Biochemist: The target is a bacterial acylphosphatase, a small enzyme that hydrolyses acyl phosphates.

Its sequence is: MKRKLAARVSGRVQGVGYRYFARETAVMLGLGGFARNLPGGDVEVEAEGERESLERLLEALRKGPPASRVSGVEAEWSEPEGGNAAGAGFRILF

The starting minibinder, 86 residues long, is: MTVFEEFRRVQERVLRRNPGIPENIRRRYRRSVREVRRLRRAGRDAEAAAAGAAFAFAFQQMFPRAAASRAYARLLRRLLEAARGL

Structure prediction before any mutation:
């Protein structure tokens, strides 16, 4: 069953390869979406795909890449809107 | 041997020895190699190492048995060291 995940990741998560990590993980899980740095230091991740794959992505986001220190992940689940479908890929926004 | 040559050598060996790894993963690897090359040509070696590390770490999490070797652990350590400061 397809879903959408919107996550806001806080901590030492910018300048540590976080968006690259999110992209690689999402692509390996067959998810589409994006990751971007937010003003204030958080990283925003949106993804669409199978619920199980999104849960695995969320688990990975909580752990983060080795150089990061994730202090929190706020997650929202919703119905997919189609703009982040896997066929559109996973992008890093700047 | 540079860490980037090691990335290609070790990762390609793992992919060759594990034919069950899906094609989308193999395509992602090839795109990662191109990204690393592009960043290196731009003189952005630390970012190139970060891109390689991102692939290698995500791959290890997804396919832990395929990545279960001293060579792979060494590769990841070297990529992370080269990415220090990002």
């Amino acid at each position: 069953m397809k879903r959408k995940l919107a996550a806001r990741v806080s901590g030492r998560v910018q300048g540590v390869g976080y968006r690259y990590f999110a992209r690689e993980t999402a692509v390996m899980l067959g998810l589409g979406g994006f990751a971007r740095n937010l003003p204030g230091g958080d990283v925003e991740v949106e993804a669409e795909g199978e619920r199980e794959s999104l849960e695995r992505l969320l688990e990975a986001l909580r752990k983060g890449p080795p150089a990061s220190r994730v202090s929190g992940v706020e997650a929202e689940w919703s119905e997919p809107e189609g703009g982040n479908a896997a066929g559109a890929g996973f992008r890093i926004l700047f | 041997m540079t860490v980037f040559e090691e990335f290609r050598r070790v990762q390609e060996r793992v992919l060759r020895r594990n034919p069950g790894i899906p094609e989308n993963i193999r395509r992602r690897y090839r795109r990662s190699v191109r990204e690393v090359r592009r960043l290196r040509r731009a003189g952005r070696d630390a970012e190139a190492a970060a891109a390689g590390a991102a692939f290698a770490f995500a791959f290890q999490q997804m396919f832990p048995r395929a990545a279960a070797s001293r060579a792979y652990a060494r590769l990841l350590r070297r990529l992370l060291e080269a990415a220090r400061g990002l």

Where do they meet?

Structural biologist: Every structure and outcome here is computed, by assessing predicted interfaces, rather than measured. The target site has a helical stretch with aromatic Tyr20 and Phe21, charged Arg23 and Glu24, and nonpolar Val27 and Met28, beside loops carrying Gly17, Pro65 and Pro66. The binder faces it with helices 2, 3 and 4.

Biochemist: Against the starting design, what is the predicted verdict on p.Ala54Ile + p.Met62Phe: tighter, looser, or the same binding?

Structural biologist: Looser, as modelled. Both positions lie in binder helix 3, where Ala54 rests on target Tyr20 and Met62 on target Leu29. With the bulkier pair, no reliable bound arrangement emerges. Crowding is plausible, but neither replacement can be blamed individually. The start remains the running best.

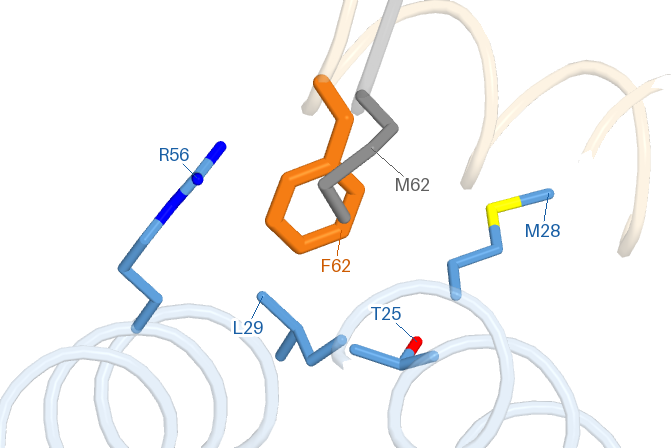
Binder p.Met62Phe beside target Thr25, Met28, Leu29 and Arg56, with the old side chain gray, the new one orange and target residues blue. Throughout, dashed lines are the polar contacts of just the one model drawn; a bond that most other predictions lack is treated as absent in the text.

Biochemist: Is p.Ala73Arg expected to make the association less stable?

Structural biologist: No, predicted stability is about the same. Neither alanine nor arginine at this helix 4 position keeps in contact with the target, so the added charge apparently has no partner there. Ala73 stays.

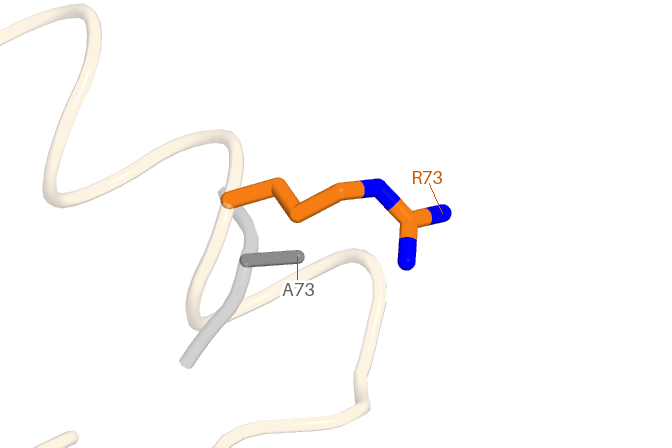
Binder p.Ala73Arg, with no target residue near enough to be drawn.

Biochemist: Good or bad for modelled binding: p.Asn24Phe?

Structural biologist: Neither. In binder helix 2, Asn24 only grazes target Val27 and Met28. Phenylalanine settles against Met28, a reasonable nonpolar pairing, but the extra contact brings no clear advantage and the replacement is not kept.

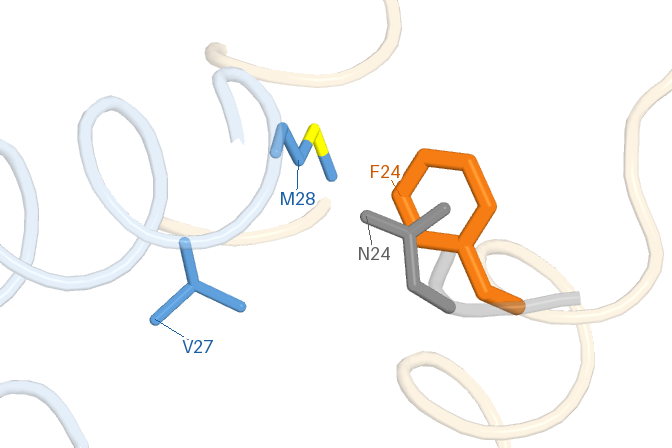
Binder p.Asn24Phe beside target Val27 and Met28.

Biochemist: Is p.Ser32Val + p.Gln61Leu likely to harm binding?

Structural biologist: No, it is predicted to help, and this design becomes the running best. Binder position 32, in helix 2, just brushes target Glu24 either way. In helix 3, Gln61 hardly reaches target Lys63, whereas leucine nestles against target Phe21 and Ala60. That hydrophobic fit may explain the gain, although the two replacements are not separated.

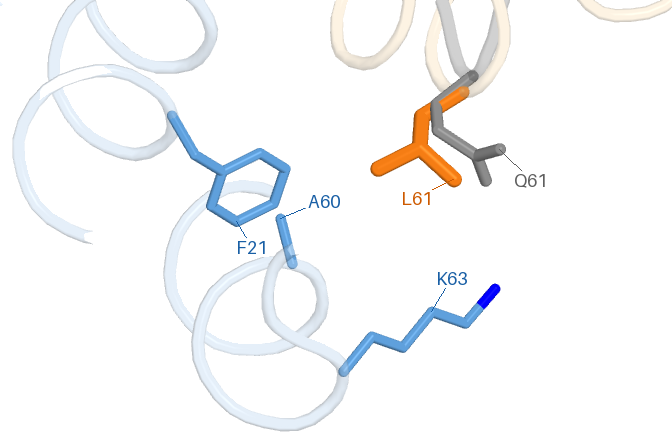
Binder p.Gln61Leu beside target Phe21, Ala60 and Lys63.

Biochemist: Does p.Arg28Lys + p.Val32Met come out tighter, looser, or the same?

Structural biologist: Much looser in the prediction. Binder Arg28, in helix 2, forms a salt bridge with target Glu24 and lies against Val27, despite the like charge of target Arg23 nearby. Binder Val32 only skims Glu24. The new design cannot be placed confidently. Lysine may lack arginine's reach, or methionine may crowd the area; neither is carried forward.

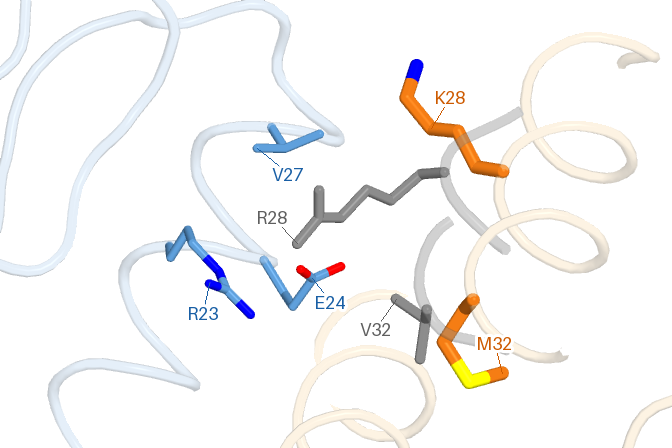
Binder p.Arg28Lys + p.Val32Met beside target Arg23, Glu24 and Val27.

Biochemist: Does p.Ala58Arg destabilize the modelled complex?

Structural biologist: No, it becomes more stable in the model, giving a new running best. In binder helix 3, Ala58 touches target Glu24 and Met28, while arginine lies along Glu24 and Thr25. Its positive charge may suit the acidic Glu24, though the contact is packing, with no salt bridge evident.

Elsewhere, binder Arg28 now presses against Glu24, and target Tyr20 gains a hydrogen bond from binder Glu47 and packing from Ala50. Binder Leu61 and Met62 let go of target Phe21 and Leu29, respectively.

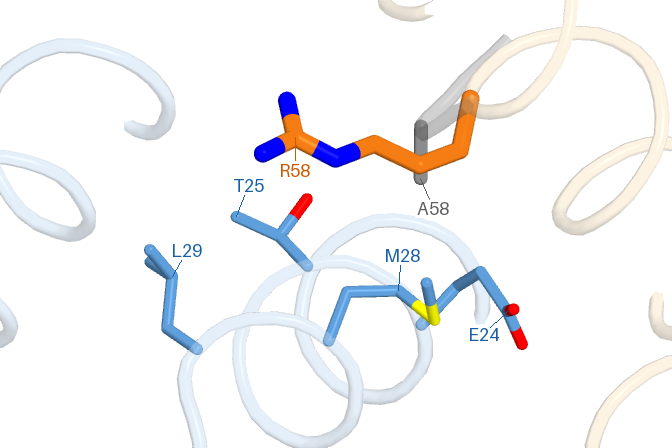
Binder p.Ala58Arg beside target Glu24, Thr25, Met28 and Leu29.

Biochemist: Is p.Ala54Gly good or bad for binding?

Structural biologist: Very bad, by the prediction. Binder Ala54 sits against target Tyr20 and Glu24, and with glycine there is no dependable pose. Losing the methyl group probably removes close packing, and glycine's flexibility may also unsettle helix 3. Alanine stays.

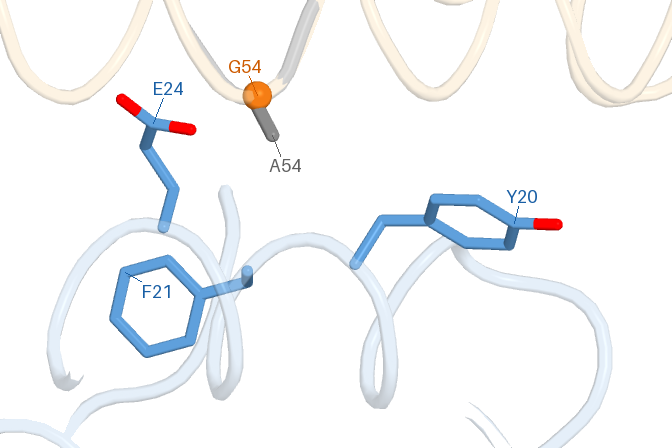
Binder p.Ala54Gly, laid onto the earlier design's pose, beside target Tyr20, Phe21 and Glu24.

Biochemist: Would you expect p.Phe57Tyr to be harmful?

Structural biologist: No, the computed effect is beneficial, and it joins the running best. Binder Phe57, in helix 3, contacts target Phe21 and Pro66. Tyrosine keeps those and adds Pro65. Aromatic rings pack well against prolines, so fuller coverage of this loop is a plausible reason.

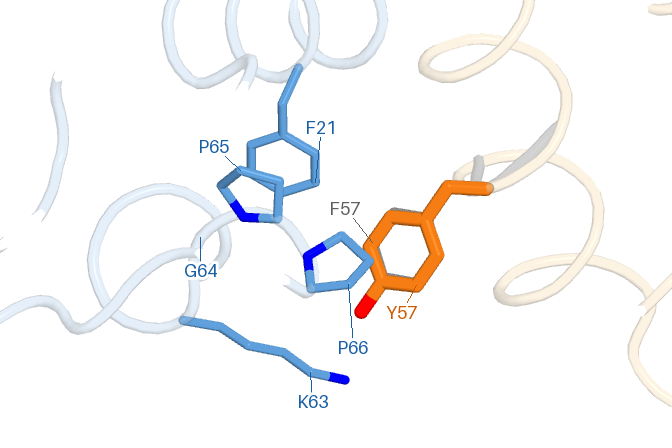
Binder p.Phe57Tyr beside target Phe21, Lys63, Gly64, Pro65 and Pro66.

Biochemist: Your verdict on p.Ala53Phe: tighter, looser, or unchanged?

Structural biologist: Predicted binding is far looser, so the running best stands. Binder Ala53, in helix 3, has no lasting target contact. Phenylalanine reaches target Pro66, but binder Tyr57 loses Pro65 and binder Leu80 loses Pro66. Positions 53 and 57 are about a helical turn apart, so their rings may compete for the same space.

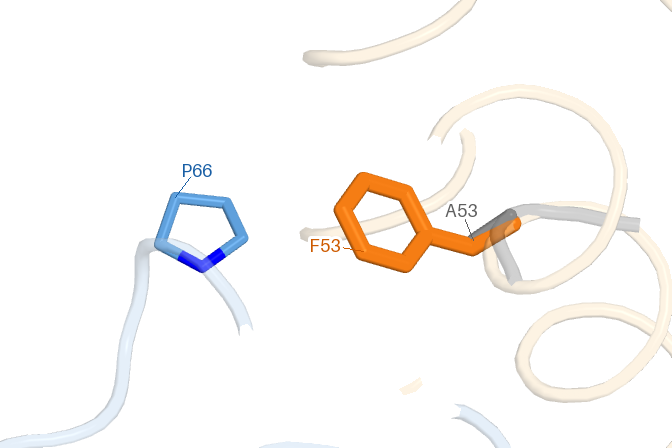
Binder p.Ala53Phe beside target Pro66.

Biochemist: Does p.Ala54His + p.Leu80Ser make the association less stable?

Structural biologist: Yes, far less stable as computed, and both are dropped. Binder Ala54 fits against target Tyr20 and Glu24, and Leu80, in helix 4, against target Pro66. Afterwards the binder's placement is uncertain. Histidine may be too large for its spot, and serine too small and polar for its own, but their effects cannot be separated.

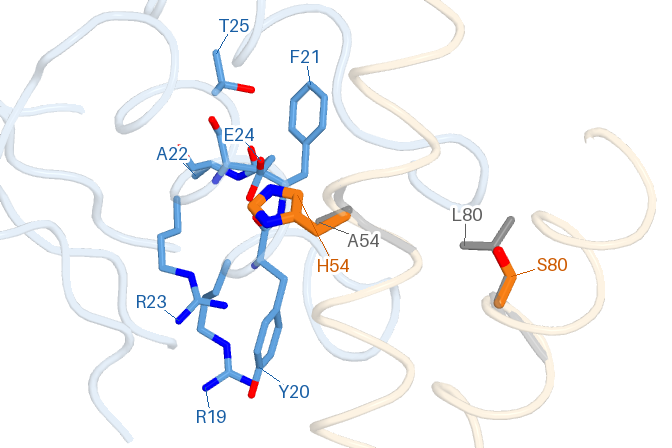
Binder p.Ala54His + p.Leu80Ser, laid onto the earlier design's pose, beside target residues Arg19 through Thr25.

Biochemist: Good or bad: going back to alanine with p.Arg58Ala?

Structural biologist: Very bad for predicted binding, so Arg58 stays. Alanine still touches target Glu24 but trades Thr25 for Met28. Binder Glu35 loses its salt bridge to target Arg23, while binder Arg28 and Ala50 lose their packing against Glu24 and Tyr20, respectively.

Binder Tyr57 gains a hydrogen bond to the backbone of target Gly64, and binder Phe59 and Leu61 pick up target Met28 and Phe21, apparently without compensating. This suggests that Arg58 helps seat the wider interface.

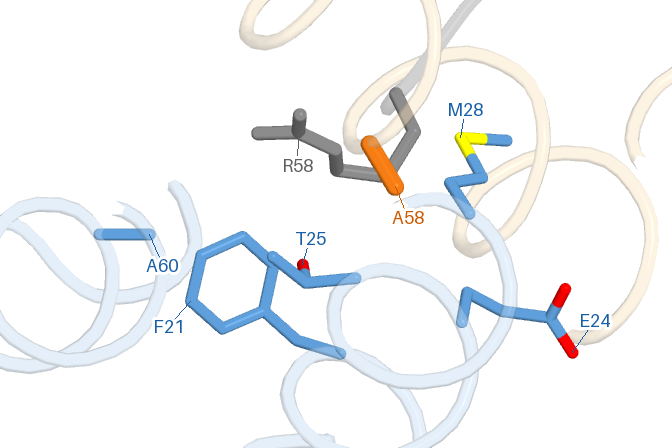
Binder p.Arg58Ala beside target Phe21, Glu24, Thr25, Met28 and Ala60.

Biochemist: Is p.Glu35Lys + p.Leu80Tyr likely to hurt binding?

Structural biologist: Yes, the predicted harm is large, and neither is kept. Binder Glu35, in helix 2, pairs with target Arg23, and binder Leu80 leans on target Pro66. The new design has no convincing bound position. Lysine would turn attraction to Arg23 into repulsion, though tyrosine's bulk could also contribute.

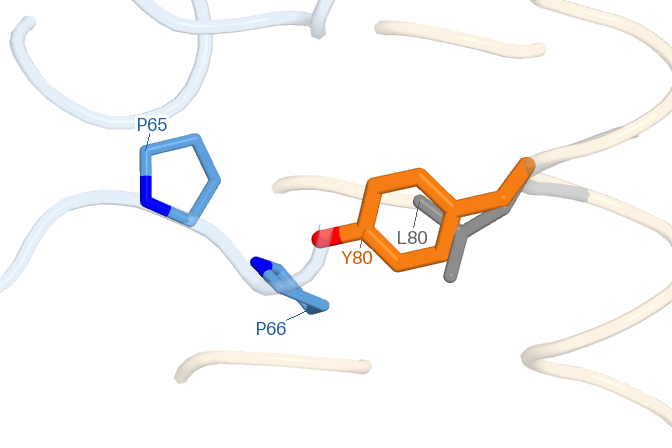
Binder p.Leu80Tyr, laid onto the earlier design's pose, beside target Pro65 and Pro66.

Biochemist: Tighter, looser, or the same with p.Tyr57Leu?

Structural biologist: Much looser, as modelled, so the running best is unchanged. Binder Tyr57 spans target Phe21, Pro65 and Pro66. Leucine retains the prolines but misses Phe21, and binder Leu80 comes away from Pro66. Being hydrophobic seems insufficient here; this patch may prefer a broad ring nearby.

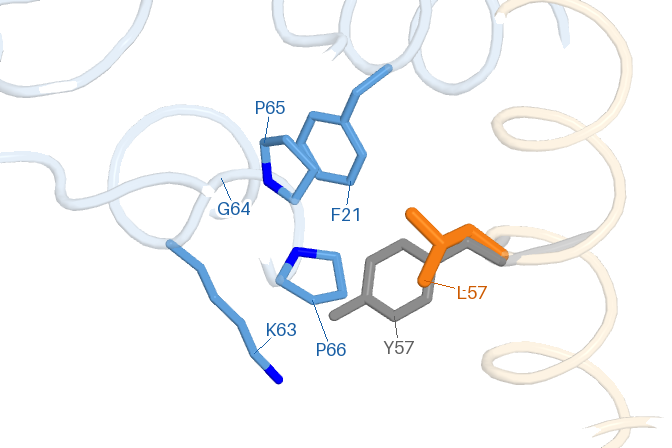
Binder p.Tyr57Leu beside target Phe21, Lys63, Gly64, Pro65 and Pro66.

Biochemist: Does p.Ala53Phe + p.Tyr57Ala leave the complex less stable?

Structural biologist: No, it is predicted to be far more stable, and becomes the running best. Where binder Ala53 makes no consistent contact, Phe53 lies against target Gly17 and Pro65. Binder Ala57 keeps only Pro65 of tyrosine's partners, but Leu61 now engages target Phe21, Ala60 and Lys63. Binder Arg28 also escapes the like charge of target Arg23. Binder Leu80 loses target Pro66, and binder Gly85 its backbone hydrogen bond to target Gly15.

Phe53 fares badly beside Tyr57 and very well beside Ala57, so the small neighbor probably makes room for the ring.

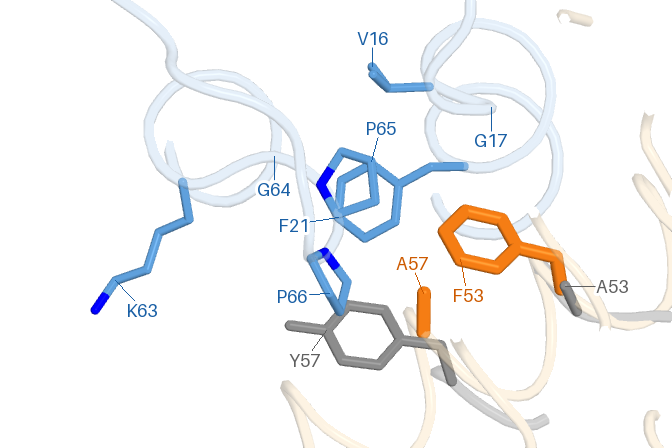
Binder p.Ala53Phe + p.Tyr57Ala beside target Val16, Gly17, Phe21 and Lys63 through Pro66.

Biochemist: Good or bad for computed binding: p.Phe55Leu?

Structural biologist: Neither. In binder helix 3, Phe55 contacts target Glu24 and Met28, while leucine keeps only Glu24. That Met28 contact seems dispensable, perhaps because other binder residues also cover the methionine. The running best retains Phe55.

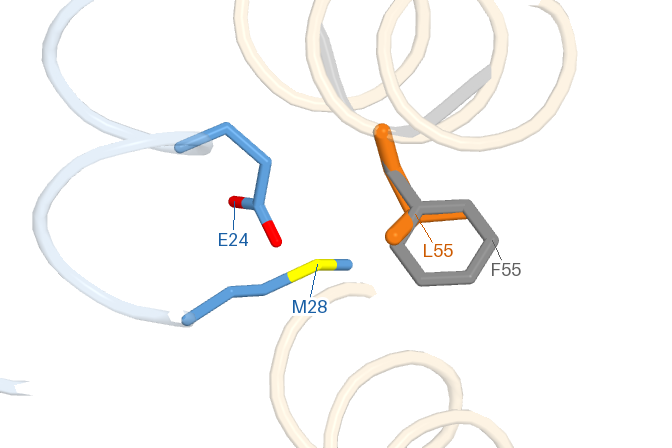
Binder p.Phe55Leu beside target Glu24 and Met28.

Biochemist: Is p.Leu61Trp + p.Leu80Thr likely to be harmful?

Structural biologist: Yes, very harmful in the prediction, so neither is adopted. Like binder Leu61, tryptophan touches target Ala60 and Lys63, but it exchanges Phe21 for Glu59. Binder Leu80 rests on target Val16, whereas threonine finds no regular partner.

Binder Ala57 gains target Pro66, but binder Ile25 and Phe55 lose target Met28, and binder Leu86 loses target Tyr20. Poorer hydrophobic packing probably explains the result, and either replacement could be responsible.

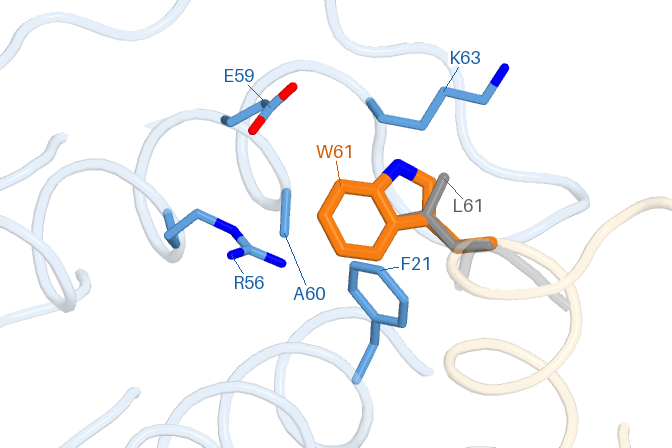
Binder p.Leu61Trp beside target Phe21, Arg56, Glu59, Ala60 and Lys63.

Biochemist: Which design is best overall?

Structural biologist: The one carrying p.Ser32Val + p.Ala53Phe + p.Phe57Ala + p.Ala58Arg + p.Gln61Leu relative to the start. It is predicted to bind far better, with a confidently modelled interface.

Its sequence is: MTVFEEFRRVQERVLRRNPGIPENIRRRYRRVVREVRRLRRAGRDAEAAAAGFAFAARFQLMFPRAAASRAYARLLRRLLEAARGL

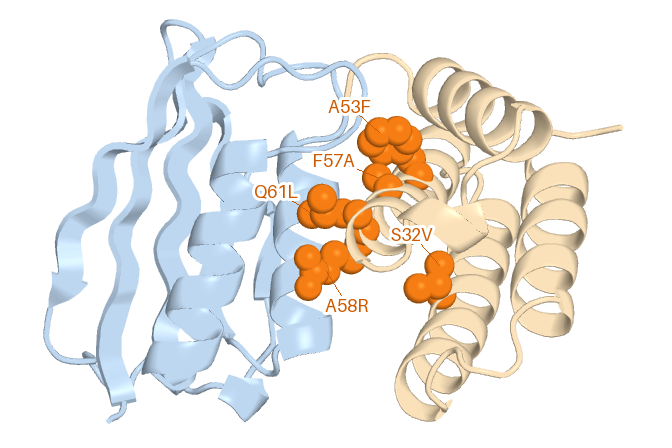
The whole final complex, with the target pale blue, the binder pale orange and side chains that differ from the start as orange spheres.

Biochemist: So what does this target want from a binder?

Structural biologist: The predictions favor a closely fitted helix 3. They prefer one aromatic ring by the target's proline loop, best supplied by binder Phe53 with a small Ala57. They also favor alanine at 54 against target Tyr20, arginine at 58 along target Glu24 and Thr25, and probably leucine at 61 against target Phe21 and Ala60.

On helix 2, binder Arg28 and Glu35 complement the charges of target Glu24 and Arg23. Nonpolar binder Ile25, Leu80 and Leu86 cover target Met28, Val16 and Tyr20, respectively, although none of these five binder positions is changed alone.

The predictions argue against glycine at 54, alanine at 58, and rings at both 53 and 57 or at neither. With less certainty, since the replacements come in pairs, they also discourage bulk at 54 or 61, a positive charge at 35, and a small polar residue at 80.